Interviewer: What surface does this minibinder cover on its target, a DUF2190 family protein from Gammaproteobacteria?

The target sequence is MMGFQNKVNLQQAPAIAGDFASANPVISRLAGEGALVAGADGVTVGLFAWVSGKLVSNAGSGAPAGFIHRENQAAITTWLADSSNLIPKGRPVTVHVAGDFWAKTLTNATTGQKVFASTTTGEIKTDAAGATVTGYVETAWKVASDASAGELIKITTWGV

The starting binder is SRRAREQLIYFFEQMAERNDDPDEREIGRYLYDLFRRDEFSVEGLRRRFSAEQLRRNGLLAGNILLSYFEAIGDEELYDEFKRLFGQ

Predicted structure:
């Protein structure tokens, strides 16, 4: 049931990276004082991100703060004329610490693998839990669907 | 901060009930029980689970706790937990 299907009436539009992938709970970074905003280079949705102070970036060190959901496609489209996945510098960003999302994998992915995030781009590779993936850090997410490199996978903090 | 604590307890309850990994559920249940009774401590957590268990099975719990400590403004606990879970 992965990716492209032509069935009518039971088929929603194809998933986009950063979309919710299920009805399982989504946990946002809990409110503190002030909003989190995109840092100097902006924040790309559908990728992992880090927080430093109030600034969010797709680059960082250690485990990412969370995943960036495409939480309001209409607002993004209106605001960024070409439906860009980029949240510009200074705009509010919601960081999700748990949930089920669609995300693009850079590697072939098998259900049950762990999700790893690039510390420089927030992009995704998959491998066994505990593996060493150069330039990447293991996340709390697991792979919940099989796919080839470059395709969308479901990622989950809850389970398959 | 009352709301943040209630949300935290709810999230650990969801982890304890819905996560498909029994090791992750065990961590979620422990944290749920302790936070609900206002008995959580970092030292208690470290005595109950090894560093390896937390790094292998506690990444979700770590994400939730870091979010909570930031929300209540506890920078010392935030930094300590970032090292423990987010290394």

Designer: Mostly loops. Binder helices 1 and 4 lie against the target's P25, I27, R29 and L30, with helix 4 extending to E138 through A140. A binder loop meets target K142 and T157 through V160. Every structure and outcome here comes from computer prediction, with nothing measured at the bench.

Interviewer: The first trial is L59N/G86L. How does it compare with the start?

Designer: It is a predicted loss, so the start remains the reference. Binder L59, on helix 4, rests against target E138, T139 and A140, whereas asparagine only grazes A140. Near the binder's end, L86 gives up glycine's faint contact with target G62 and A63. Lost nonpolar contact is a plausible cause.

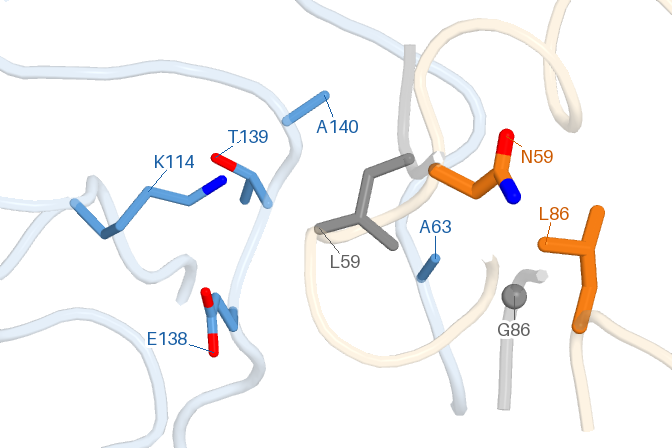
L59N/G86L near target A63 and E138 through A140, with old side chains gray, new ones orange and target residues blue. Dashes in these pictures mark polar contacts in a single prediction; the text goes by what most predictions agree on, which may be fewer bonds.

Interviewer: What about N63W/G86W?

Designer: Predicted affinity falls sharply. On binder helix 4, N63 hydrogen-bonds to the target's V97 backbone. Tryptophan trades that for contact with F48, P64, G66, T139 and W141, while binder W86 reaches target A63, V137 and the E138 backbone. The added contacts don't explain the loss, though the large rings may fit poorly.

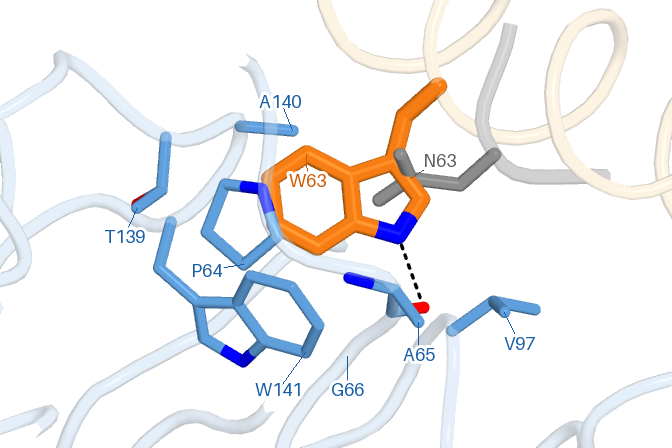
N63W beside target P64, G66, V97, T139 and W141.

Interviewer: And N19Q/I64M/E70Q?

Designer: This outperforms the start in silico and becomes the reference. In the binder loop, Q19 keeps the hydrogen bond to the target's T157 backbone and adds contact with W158. On helix 4, I64 touches target I27, but flexible methionine also reaches L30 and V97. Q70 replaces a salt bridge to target R29 with a hydrogen bond. Better nonpolar coverage may help, although no single change can take the credit.

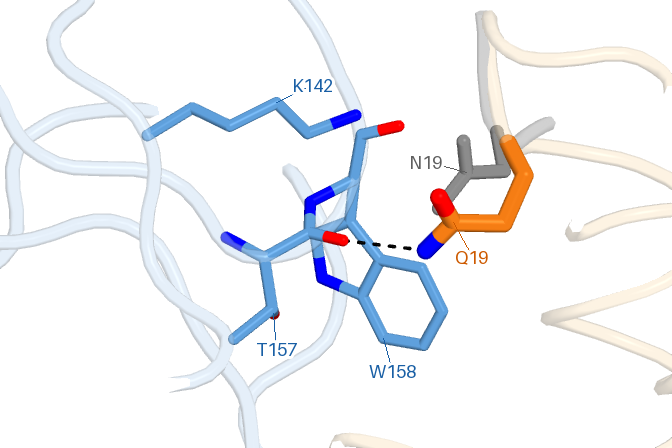
N19Q with target K142, T157 and W158.

Interviewer: What does N63P/K82R do?

Designer: Predicted binding is essentially unchanged, and the reference stays. Binder N63, now bonded to the target's A65 backbone, gives way to a proline that only skims R29, P64 and A65. Position 82, on helix 5, has no lasting target contact either way. Proline usually disturbs helices, so this tolerance is surprising and suggests the asparagine's bond is dispensable.

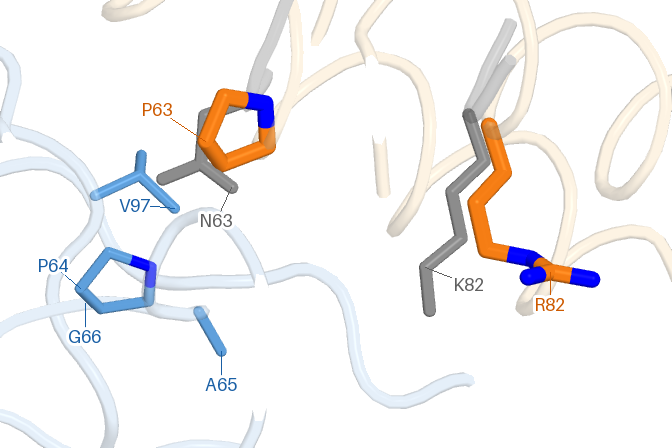
N63P/K82R, shown with target P64, A65, G66 and V97.

Interviewer: How does E17K/F81I fare?

Designer: It brings a predicted gain and is carried forward as the new reference. Neither position 17 on binder helix 1 nor 81 on helix 5 holds a target contact, before or after. Elsewhere, binder Q19 gains a hydrogen bond to target K142, and M64 loses V97. The contacts offer no clear explanation, and the effect may come indirectly through charge or the binder's fold.

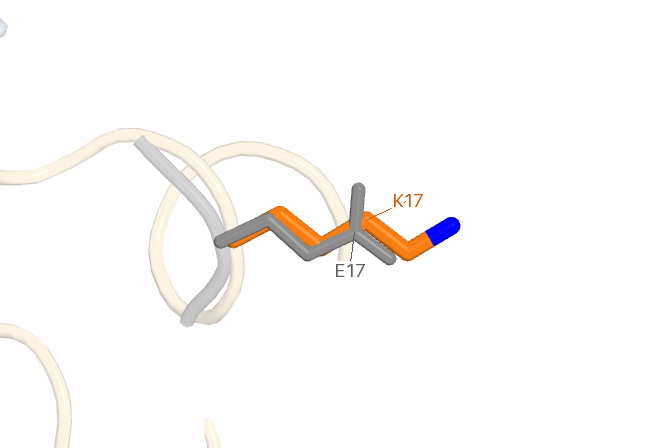
E17K, with no target residue close enough to draw.

Interviewer: What happens with L59Y/N63Y/Q87N?

Designer: The result is a large predicted loss. Binder Y59 keeps leucine's contact with target A140 and adds T139 and a bond to the E138 backbone. Y63, however, touches only target A63, giving up asparagine's bonds to R29 and the A65 backbone. At the binder's tip, N87 loses glutamine's contact with A63. I suspect the rings are too bulky for this face of helix 4.

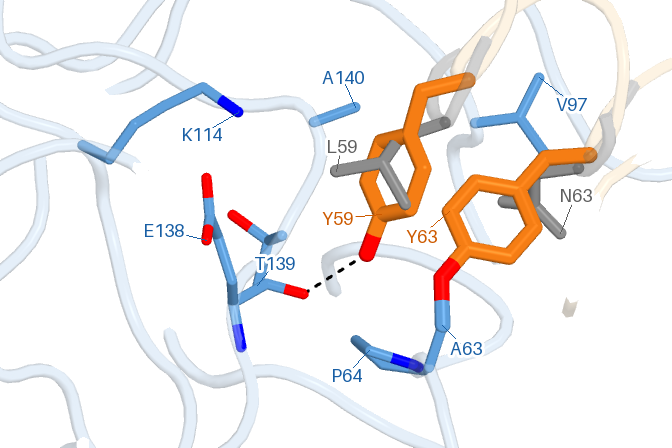
L59Y/N63Y near target A63 and E138 through A140.

Interviewer: And N63M/Q70M/Q87N?

Designer: That combination is predicted to impair binding. Binder M63 exchanges asparagine's hydrogen bonds for contact with target V97 and W141. M70 cannot reproduce glutamine's bonds to target R29 and the G53 backbone, and merely brushes R29 and V51. N87 only skims G62 and A63. Nonpolar side chains may be poor partners for the polar groups around R29.

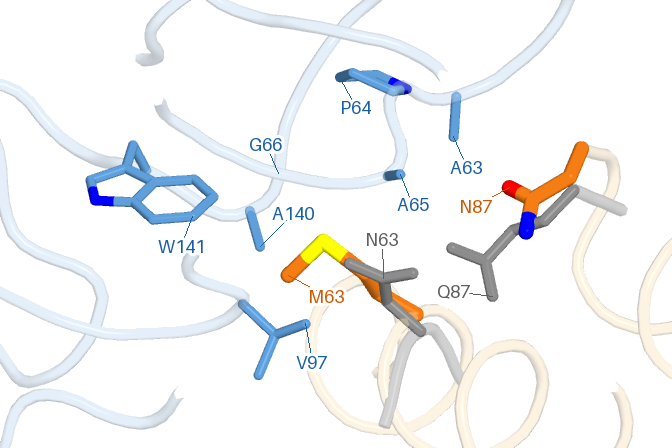
N63M/Q87N with target A63, A65, V97 and W141.

Interviewer: What comes of D21W/L59H/N63E?

Designer: It underperforms badly in silico. In the reference, the binder's loop residue D21 lightly touches target K142, L59 meets A140, and N63 bonds to R29 and A65. The variant cannot be placed reliably on the target, so I can't describe new contacts or say which change is responsible.

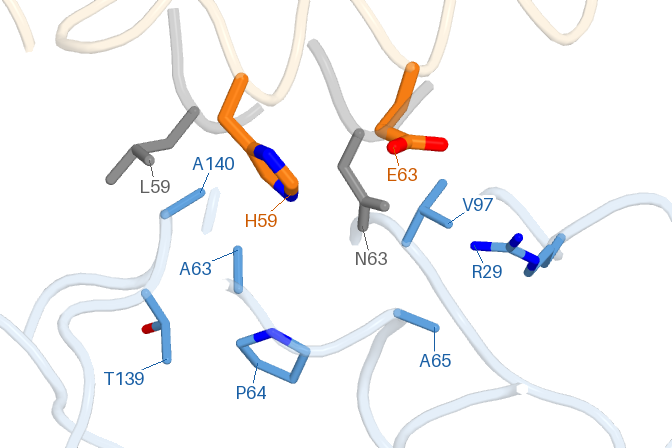
N63E/L59H with target R29, A65, T139 and A140.

Interviewer: How about Y10F/F11Y/N63Q?

Designer: Predicted affinity falls. On binder helix 1, F10 loses tyrosine's contact with target I27. Y11 keeps I27 and gains L30 and a bond to the S28 backbone, but loses W158. Q63 retains the bond to R29 without the one to A65. Binder M64 also leaves target I27 and L30, so the hydrophobic center may be fitting less well.

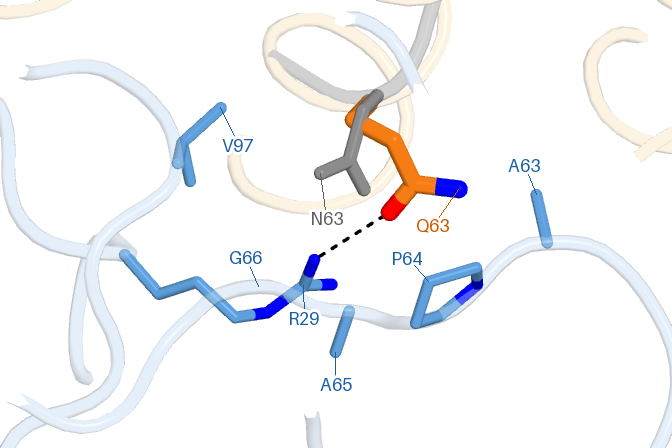
N63Q beside target R29, P64 and A65.

Interviewer: What is the outcome for A4R/Y10K/D21N?

Designer: It is predicted to impair binding severely. On binder helix 1, A4 just reaches target L30, whereas arginine forms a salt bridge with E33. K10 loses tyrosine's contact with I27, and N21 loses aspartate's light touch on K142. Binder A71 also parts from L30. The new salt bridge apparently cannot offset the rest, perhaps because nonpolar contact matters more here.

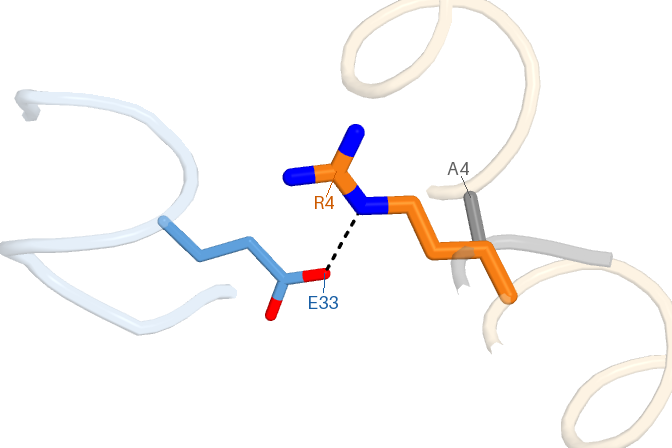
A4R and target E33.

Interviewer: And R3Y/N63P?

Designer: The prediction is about level with the reference, which stays. Position 3, on binder helix 1, has no stable target contact as arginine or tyrosine. Proline again gives up the hydrogen bonds at 63, only grazing target R29 and P64. Since every larger replacement so far accompanies a loss, compactness may matter more there than bonding.

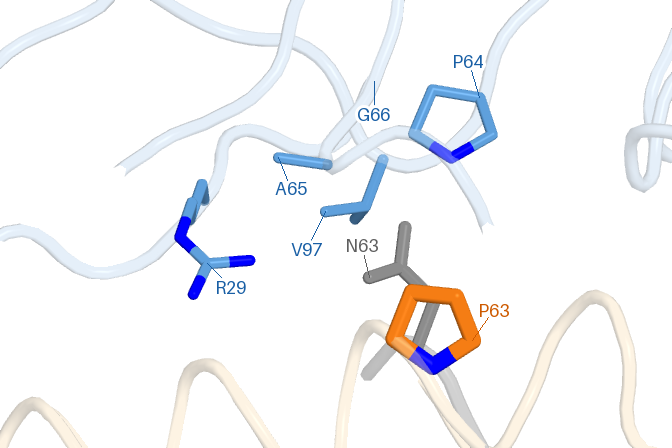
N63P near target R29, P64 and A65.

Interviewer: What does F11Y/E24D give?

Designer: It gives a predicted loss. Binder F11 spans target I27 and W158, while tyrosine keeps only I27. Position 24, on helix 2, has no persistent target contact in either form. Binder Y10 also loses I27, and Q19 its bond to K142. Both trials with Y11 lose its W158 contact, hinting that a hydroxyl suits this nonpolar spot poorly.

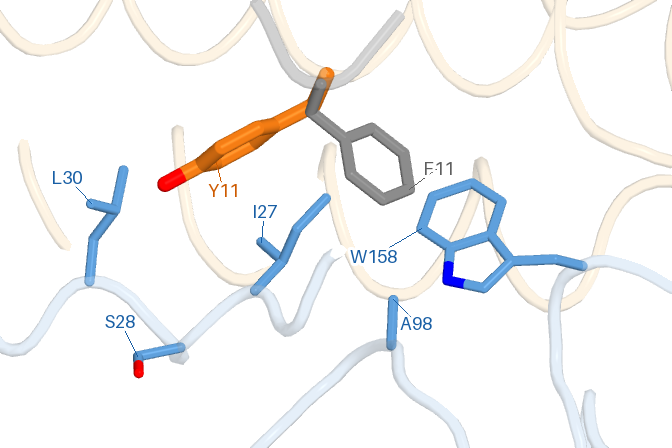
F11Y among target I27, L30 and W158.

Interviewer: What about R18Q/Q87M?

Designer: It underperforms the reference in silico. Binder R18, on helix 1, lies against target P25, but the shorter glutamine leaves it and only skims W158. M87 touches target A63 as glutamine does. Losing P25 may contribute, though a new salt bridge from binder E24 to target K142 complicates the picture.

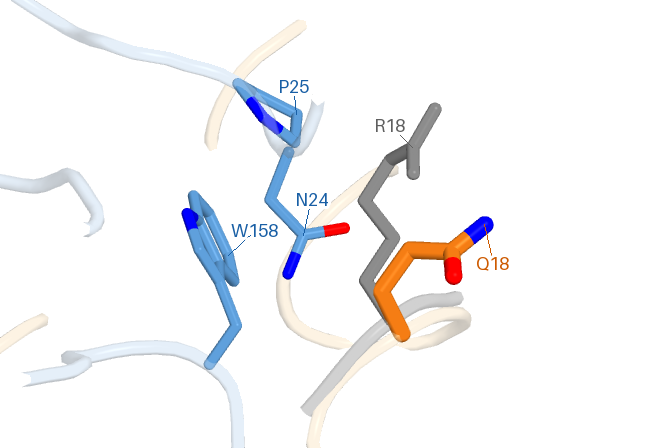
R18Q with target N24, P25 and W158.

Interviewer: And R18F/L59R?

Designer: Here predicted affinity declines. Binder F18 keeps target P25 and adds W158, but binder F11 and Q14 lose that tryptophan. R59 extends leucine's A140 contact to T139 and a salt bridge with E138, while approaching the positive K114. Repulsion could offset that bridge. With P25 still covered, that contact alone is evidently not enough.

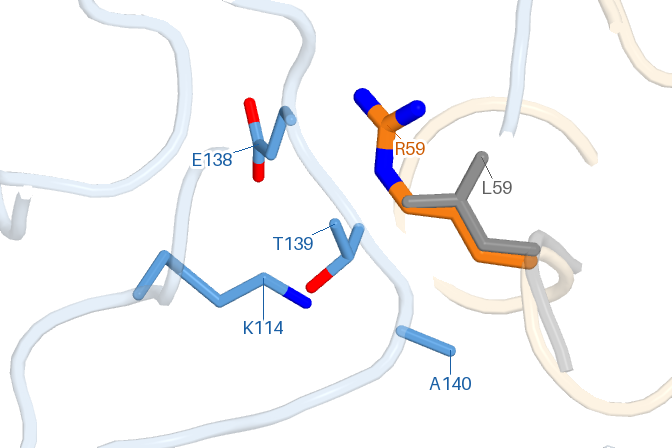
L59R near target K114, E138, T139 and A140.

Interviewer: How does L66F/A71S/Q87N compare?

Designer: It is predicted to weaken binding. On binder helix 4, F66 loses leucine's faint contact with target R29, and S71 still meets L30, though with a polar hydroxyl where alanine is nonpolar. N87 keeps target A63 and adds a bond to its backbone, while binder Q19 loses its bond to K142. These shifts don't identify a clear cause.

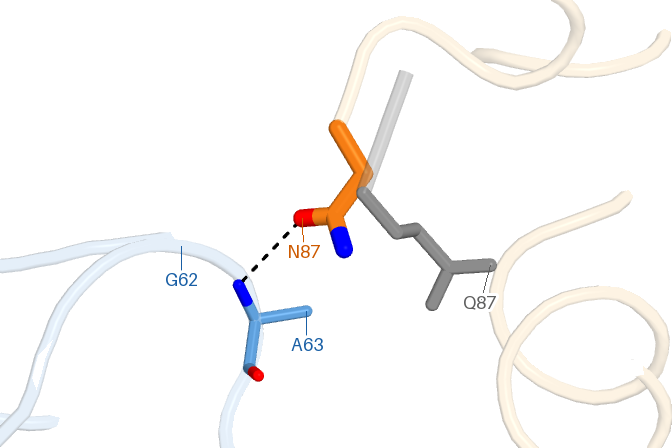
Q87N beside target G62 and A63.

Interviewer: Which design comes out best overall?

Designer: The one carrying E17K/N19Q/I64M/E70Q/F81I. It shows a large predicted gain over the start, and its interface is modelled with confidence.

Its sequence is SRRAREQLIYFFEQMAKRQDDPDEREIGRYLYDLFRRDEFSVEGLRRRFSAEQLRRNGLLAGNMLLSYFQAIGDEELYDEIKRLFGQ

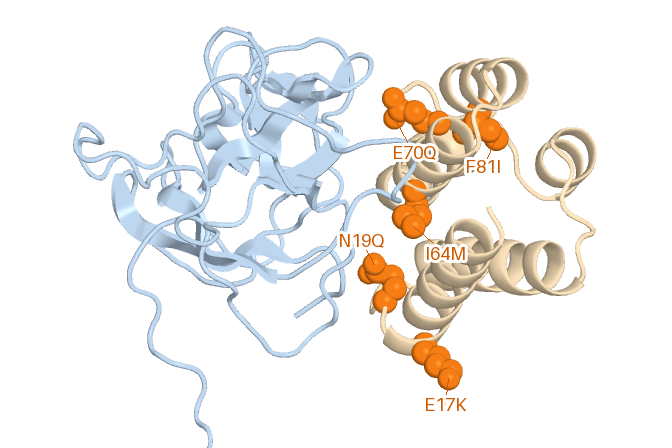
The final complex, with the target pale blue, the binder pale orange and side chains that differ from the start as orange spheres.

Interviewer: So what does this target want from a binder?

Designer: The predictions favor nonpolar coverage of target I27, L30 and W158, supplied by binder Y10, F11, M64, Y68 and A71, with leucines at 59 and 60 against A140. Around that center they favor polar partners: binder Q19 and D20 for target K142 and the backbone from T157 onward, and Q70 for R29 and the G53 backbone. D20 and several other contacts are never varied, so their importance is inferred from the structure.

They also favor keeping arginine at binder position 18 and a compact residue at 63, asparagine or proline. What they disfavor is larger side chains at 63, polar or aromatic replacements for L59, and changes to the Y10 and F11 pair. Because every trial combines changes, these preferences remain inferences, and extra contacts or a new salt bridge do not guarantee a predicted gain.